The target is a PadR-family transcription regulator domain protein from Lactobacillaceae: MKQAPLLKGALEGCVLAIISEQDFYGYQLIQQLHQSDLKSINGGTLYPLLAKLEKNGALTSYIAPSPDGPDRKYFHLTPTGFEQLTDFKKHWFDFSKQTTEILRRFTK

The starting binder is a 116-residue nanobody: QLQLVESGGGLVQAGGSMRLSCAASGSSDTLFSGWHRQAPGKQRELVAAILRGGTYYDDSVKGRFTISRDNTKNTVYLQMNSLKVEDTAVYYCARIDLYYPSKMYWGQGTQVTVSS

Predicted structure:
Amino acid sequence: MKQAPLLKGALEGCVLAIISEQDFYGYQLIQQLHQSDLKSINGGTLYPLLAKLEKNGALTSYIAPSPDGPDRKYFHLTPTGFEQLTDFKKHWFDFSKQTTEILRRFTK
Amino acid sequence: QLQLVESGGGLVQAGGSMRLSCAASGSSDTLFSGWHRQAPGKQRELVAAILRGGTYYDDSVKGRFTISRDNTKNTVYLQMNSLKVEDTAVYYCARIDLYYPSKMYWGQGTQVTVSS
């Protein structure tokens, strides 16, 4: 099974979690996702998601210098975004546990 | 309104040290704090910065300059050690505030002159 359909429901939470650690710009976020073996994620998927999260108030952005050369657009997790991340973590861990229990019991 | 006031500049001999200060009036919620410099006939360049991802230093100042922040005084410092004549410039502090993330605020600049 391709990873994309399973990830679609969780990618927003993963992005919020990564940004909760520090402010990142888009390329750095892609690198963080790839380090967690989510290597199918590229700018075409990530940037629309970041725009959605900013529009909904979960993130804010700013232009600042970067160590890698030109100025970059960094994303910062807002208090609203932290609340969304907290809710996502709780529901995802519950869902994950329930799904795993069913898979173990009925597909041995 | 956020206002930035630099201090600590002046004349110093090569090999010497100097500390610049940038006091901010207004908001305490900061996304970015930085020091830039502009030498005569050159473009303004970033020297050091603090953002939530850590600190940045230009290669020409690594190991010699240290940026730091005192949140109780809402002040950002640039400690400059082992100063060289090539460090001579007007130094500007800059800040991006959380509530106005599209605007970079600048101080008026302070002259640093390193004599041989």

The site centers on the target's strand residues Tyr62, Ala64, Tyr74 and His76, flanked by the Pro65 to Pro67 loop and the polar stretch from Ser20 to Asp23. The nanobody covers the strands with Leu31 from CDR1, Leu51 from CDR2 and Ile96 from CDR3. Its Phe32, Leu46 and Met104 gather around the target's Pro65, its Tyr56 rests on Pro67, and its Arg52 hydrogen-bonds to the backbone of Ser20. Numbering is sequential along each chain and follows no antibody scheme.

All structures here, and the effect of every mutation, are computed predictions rather than measurements. Each variant makes one mutation in the best design so far and is compared with that design.

With aspartate in place of the binder's Gly53, the variant ranks lower than the start. This CDR2 glycine only grazes the target's Gln22, and with aspartate there the nanobody has no reliable modelled position. Glycine fits tight spaces and unusual backbone angles, either of which may matter here.

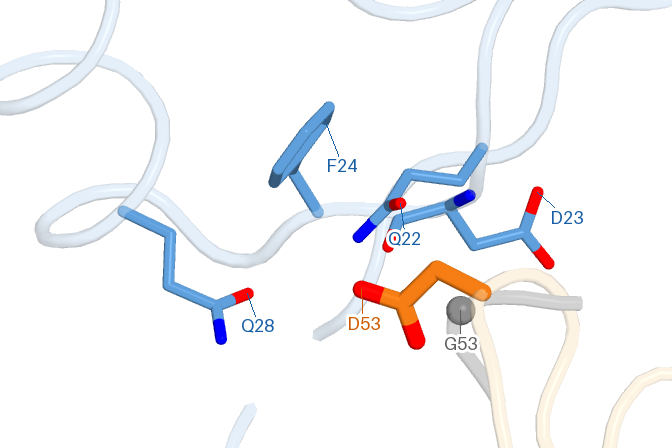
Aspartate (orange) in place of Gly53 (gray), laid onto the earlier design's pose, with the target's Gln22, Asp23, Phe24 and Gln28 in blue. Each close-up shows one of several predicted models, with close polar atoms joined by dashes; the discussion ignores those that don't recur across predictions.

Asparagine in place of Gly53 also makes a poorer predicted binder. Again, a light touch on the target's Gln22 gives way to an uncertain pose. Asparagine is shaped much like aspartate but is neutral, so negative charge alone is unlikely to explain the trouble.

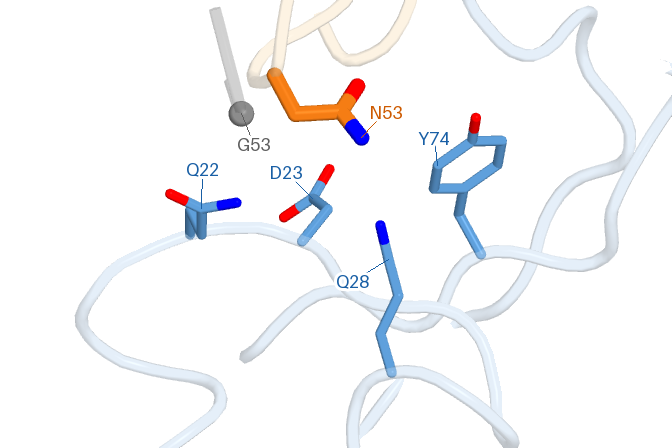
Asparagine in place of Gly53, with the target's Gln22, Asp23, Gln28 and Tyr74.

Serine in place of the binder's Tyr56 is predicted to boost binding greatly. Both residues sit against the target's Pro67, so the gain does not come from a new partner for this CDR2 position. Aromatic rings often stack well on proline, but here a small side chain may let the nanobody settle more comfortably against the loop. Ser56 is carried forward.

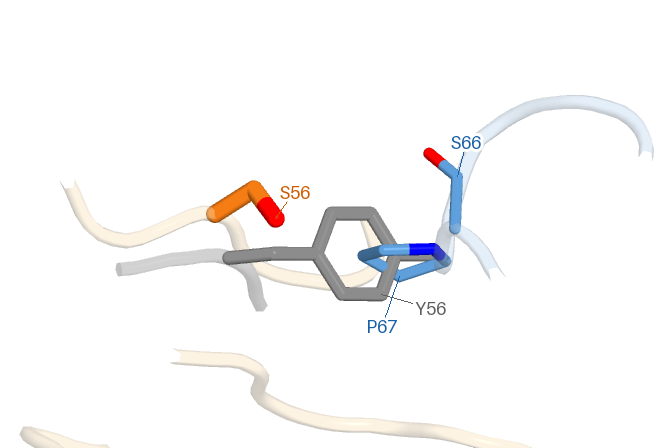
Serine in place of Tyr56, with the target's Ser66 and Pro67.

Histidine in place of the binder's Leu31 ranks far lower. In the best design so far, the leucine lies against the target's Tyr62 and His76, and its backbone hydrogen-bonds to Tyr62. Histidine still touches both residues, but the hydrogen bond disappears, and the binder's Ile96 loses contact with Tyr62. A flat, polar ring seems a poor substitute for leucine on this aromatic patch.

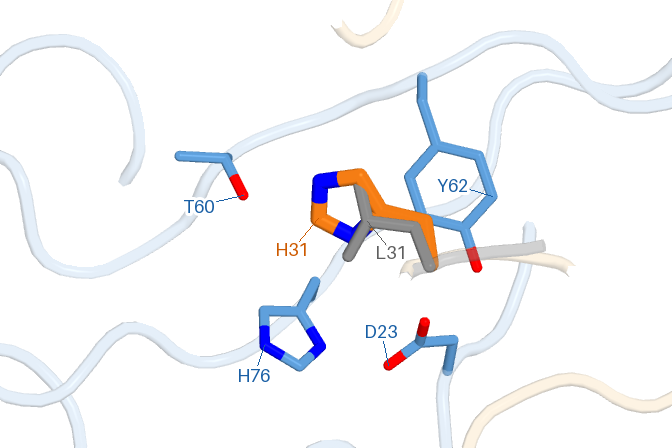
Histidine in place of Leu31, with the target's Asp23, Thr60, Tyr62 and His76.

Putting methionine in place of the binder's Ile96 sharply diminishes predicted binding. Isoleucine spans the target's Tyr62 and Ala64, whereas methionine keeps only Tyr62. A salt bridge appears between the binder's Arg52 and the target's Asp23, but it does not rescue the variant. Both side chains at position 96 are hydrophobic, which suggests that isoleucine's branched shape is what counts.

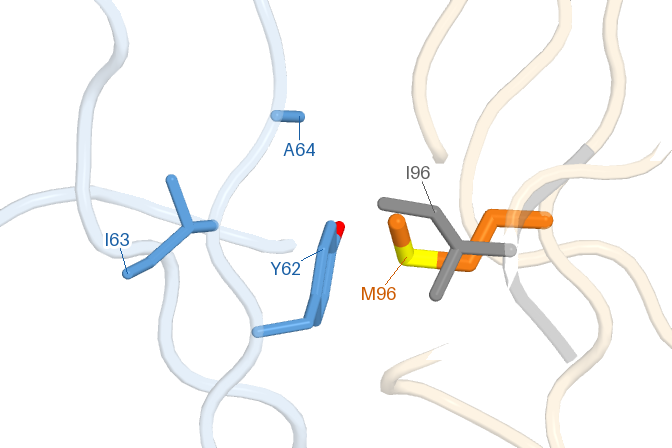
Methionine in place of Ile96, with the target's Tyr62, Ile63 and Ala64.

The variant with valine in place of Leu31 ranks lower. Valine preserves the backbone hydrogen bond and the packing with the target's Tyr62, and the binder's Pro101 now leans on that tyrosine too. However, valine is a carbon shorter than leucine and no longer reaches the target's His76, which may account for the drop.

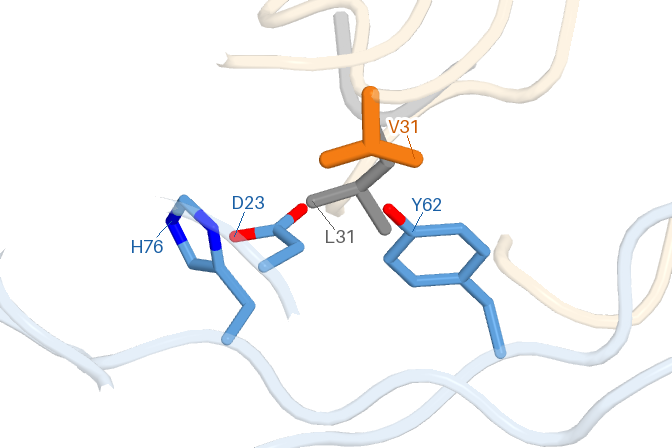
Valine in place of Leu31, with the target's Asp23, Tyr62 and His76.

Tryptophan in place of the binder's Ser56 gives a much poorer predicted binder. It meets the target's Pro67, as serine does, but the nanobody's framework residue Leu46 comes away from Ser66 and Pro67. The bulky ring plausibly disturbs how this target loop sits against the nanobody.

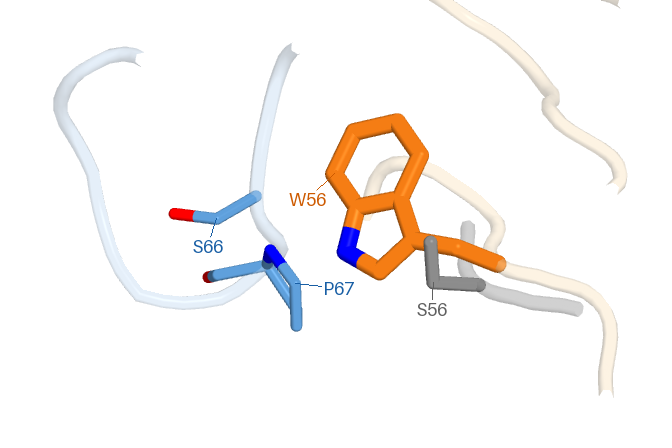
Tryptophan in place of Ser56, with the target's Ser66 and Pro67.

With valine in place of the binder's Phe32, predicted binding falls steeply. The CDR1 phenylalanine covers the target's Ala64 and Pro65, while the valine variant cannot be placed on the target with confidence. There are no trustworthy new contacts to compare, but a broad ring probably covers these small, nonpolar residues in a way valine cannot.

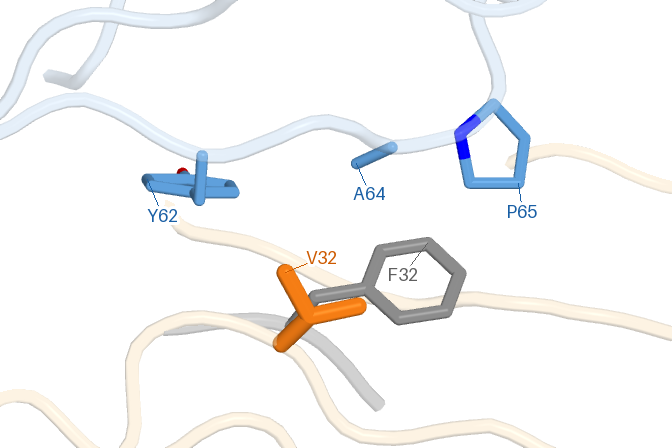
Valine in place of Phe32, with the target's Tyr62, Ala64 and Pro65.

Isoleucine in place of Leu31 ranks far lower. Packing against the target's Tyr62 and His76 survives, but the backbone hydrogen bond to Tyr62 is lost, and the binder's Ile96 slips off the target's Ala64. Isoleucine has the same atoms as leucine and simply branches closer to the backbone. Together with the histidine and valine results, this points to a need for leucine's particular shape.

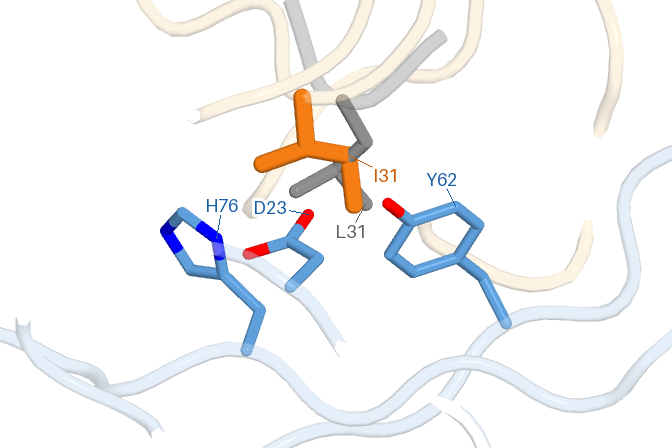
Isoleucine in place of Leu31, with the target's Asp23, Tyr62 and His76.

Lysine in place of the binder's Arg52 makes a better predicted binder. Like arginine, it hydrogen-bonds to the backbone of the target's Ser20 and pairs backbone to backbone with Asp23. It also lies against the target's Gln22, while the binder's Leu31 picks up contact with Thr60. Lysine's slimmer tip may fit this polar stretch more closely while keeping the positive charge. Lys52 joins Ser56 in the best design so far.

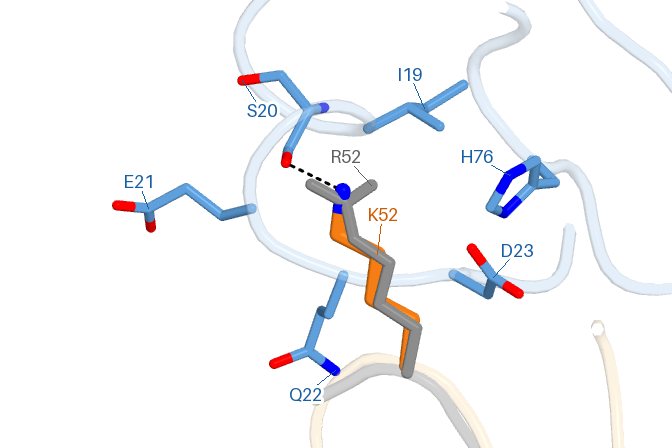
Lysine in place of Arg52, with the target's Ile19 through Asp23 and His76.

Tyrosine in place of the binder's Leu51 is predicted to diminish binding. Either residue rests against the target's Tyr74, and the larger ring gains no new partner. The contacts do not explain the drop, though it shows that an aromatic neighbor does not always call for an aromatic side chain.

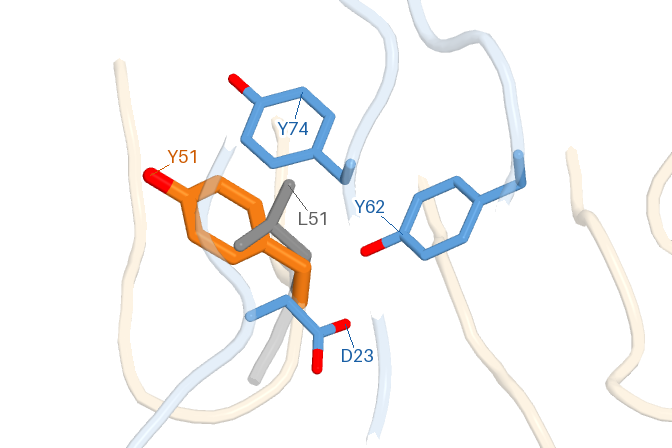
Tyrosine in place of Leu51, with the target's Asp23, Tyr62 and Tyr74.

With threonine in place of the binder's Met104, the design ranks lower. The long methionine reaches from CDR3 to the target's Pro65, whereas threonine makes no consistent contact with the target. Being shorter and more polar, it probably leaves part of the proline's nonpolar ring uncovered.

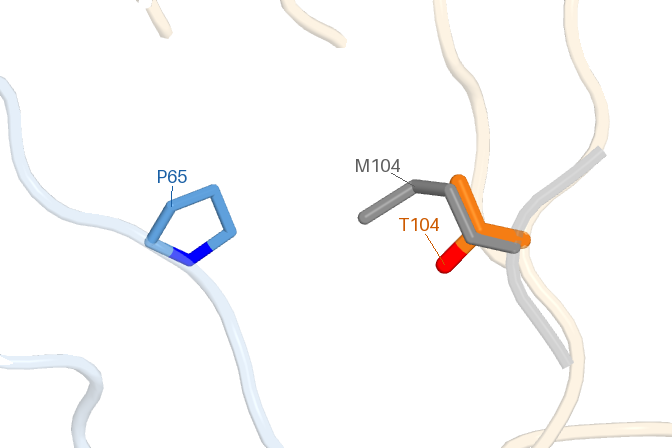
Threonine in place of Met104, with the target's Pro65.

Tyrosine in place of Ser56 restores the binder's starting residue and ranks far lower. Contact with the target's Pro67 persists, so the contacts alone do not reveal the cost. The result does agree with the earlier comparison, now with Lys52 present, and with the tryptophan variant: large aromatic side chains appear to fit badly here.

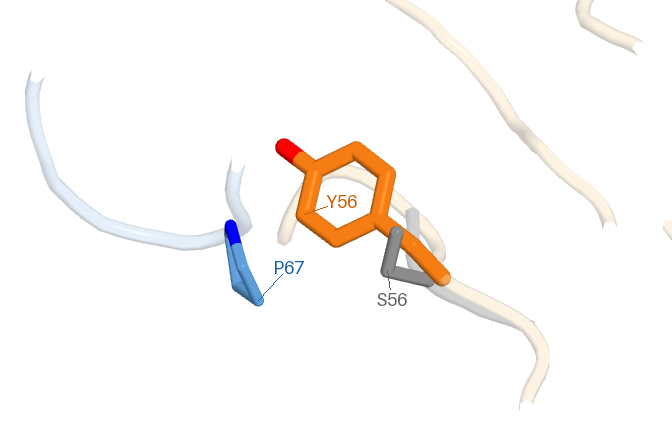
Tyrosine in place of Ser56, with the target's Pro67.

Valine in place of the binder's Ile96 yields a poorer predicted binder. It stays on the target's Tyr62 but gives up Ala64, just as methionine does. Valine has isoleucine's branching with one carbon fewer, so spanning both target residues seems to take the length as well as the branch.

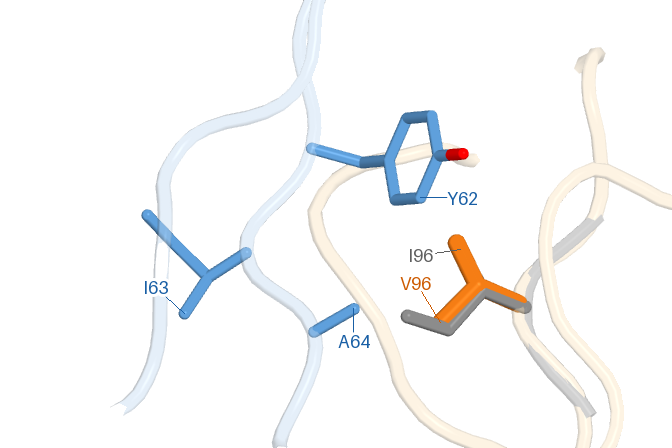
Valine in place of Ile96, with the target's Tyr62, Ile63 and Ala64.

Glutamine in place of the binder's Gly53 diminishes predicted binding. Where glycine only brushes the target's Gln22, glutamine packs against it and hydrogen-bonds to the backbone of Asp23, and the binder's Leu51 gains contact with Tyr62. In exchange, the binder's Lys52 loses its backbone pairing with Asp23, and Leu31 leaves the target's Thr60. All three replacements for this glycine rank lower, suggesting that a side chain here upsets the seating of CDR2 even when it makes contacts of its own.

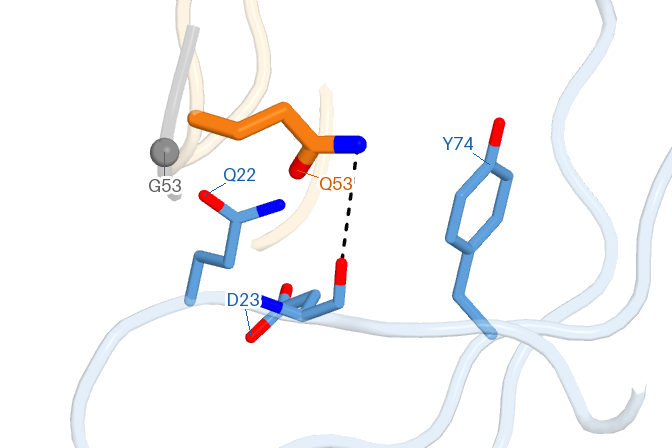
Glutamine in place of Gly53, with the target's Gln22, Asp23 and Tyr74.

The variant with isoleucine in place of the binder's Leu51 ranks higher. Leucine lies against the target's Tyr74, while isoleucine engages both Tyr74 and Tyr62. Moving the branch apparently puts nonpolar surface within reach of both rings. The same swap is very costly at position 31, a reminder of how much local geometry matters. Ile51 is carried forward.

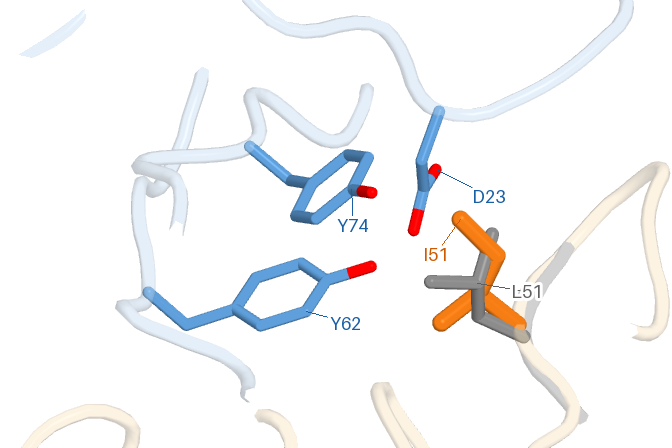
Isoleucine in place of Leu51, with the target's Asp23, Tyr62 and Tyr74.

Tyrosine in place of the binder's Pro101 makes a poorer predicted binder. Despite its size, it only skims the target's Thr60, Ser61 and Tyr62, as the proline does, and the binder's Leu31 loses contact with Thr60. Proline restricts the backbone, so its value may lie in holding CDR3 in shape.

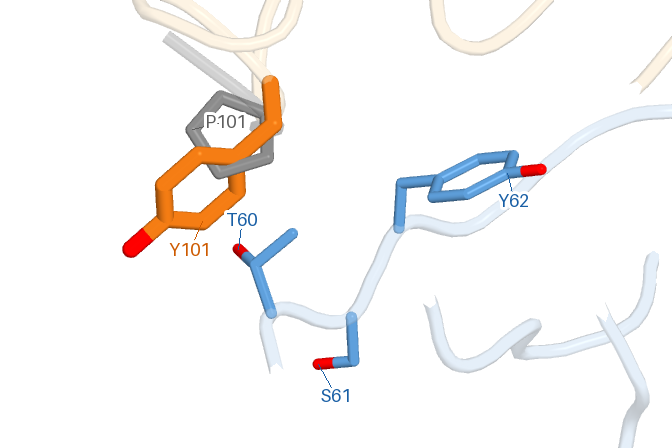
Tyrosine in place of Pro101, with the target's Thr60, Ser61 and Tyr62.

The best design overall combines isoleucine in place of Leu51, lysine in place of Arg52 and serine in place of Tyr56, all in CDR2. It ranks far higher than the start, and its interface is predicted with confidence.

Its sequence is: QLQLVESGGGLVQAGGSMRLSCAASGSSDTLFSGWHRQAPGKQRELVAAIIKGGTSYDDSVKGRFTISRDNTKNTVYLQMNSLKVEDTAVYYCARIDLYYPSKMYWGQGTQVTVSS

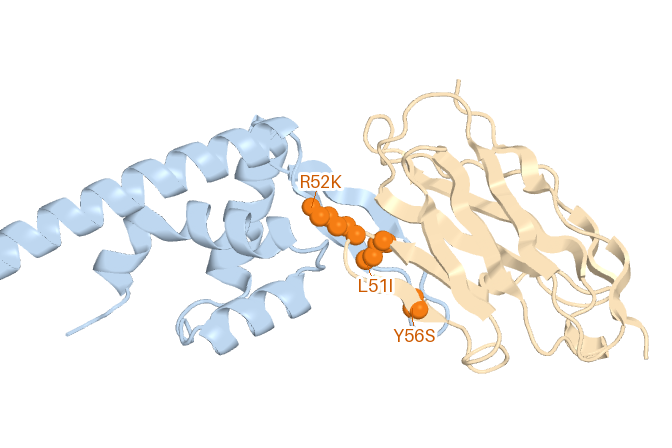
The whole final complex, with the target in pale blue, the binder in pale orange and the side chains that differ from the start as orange spheres.

Over this target's strands, the predictions favor aliphatic side chains of quite specific shape. The binder's Leu31 lies on Thr60, Tyr62 and His76 and keeps a backbone hydrogen bond to Tyr62. Its Ile51 bridges Tyr62 and Tyr74, its Ile96 spans Tyr62 and Ala64, and its Leu98, which no variant tests, rests on Thr60. Even close relatives rank lower at positions 31 and 96, as does tyrosine at 51.

Around the target's proline loop, the predictions favor a broad ring at binder position 32 and a long nonpolar side chain at 104, both on Pro65, with the framework's Leu46 lying along the loop. Opposite Pro67 they strongly prefer a small serine at position 56. At the polar stretch from Ser20 to Asp23, they favor lysine at binder position 52 followed by glycine at 53, with the backbone pairing to Asp23 intact.

The mutations to avoid, by these predictions, are bulky aromatics at binder position 56, shorter side chains at 32 or 104, and replacements for Gly53 or Pro101, which hardly touch the target but may shape the loops that do.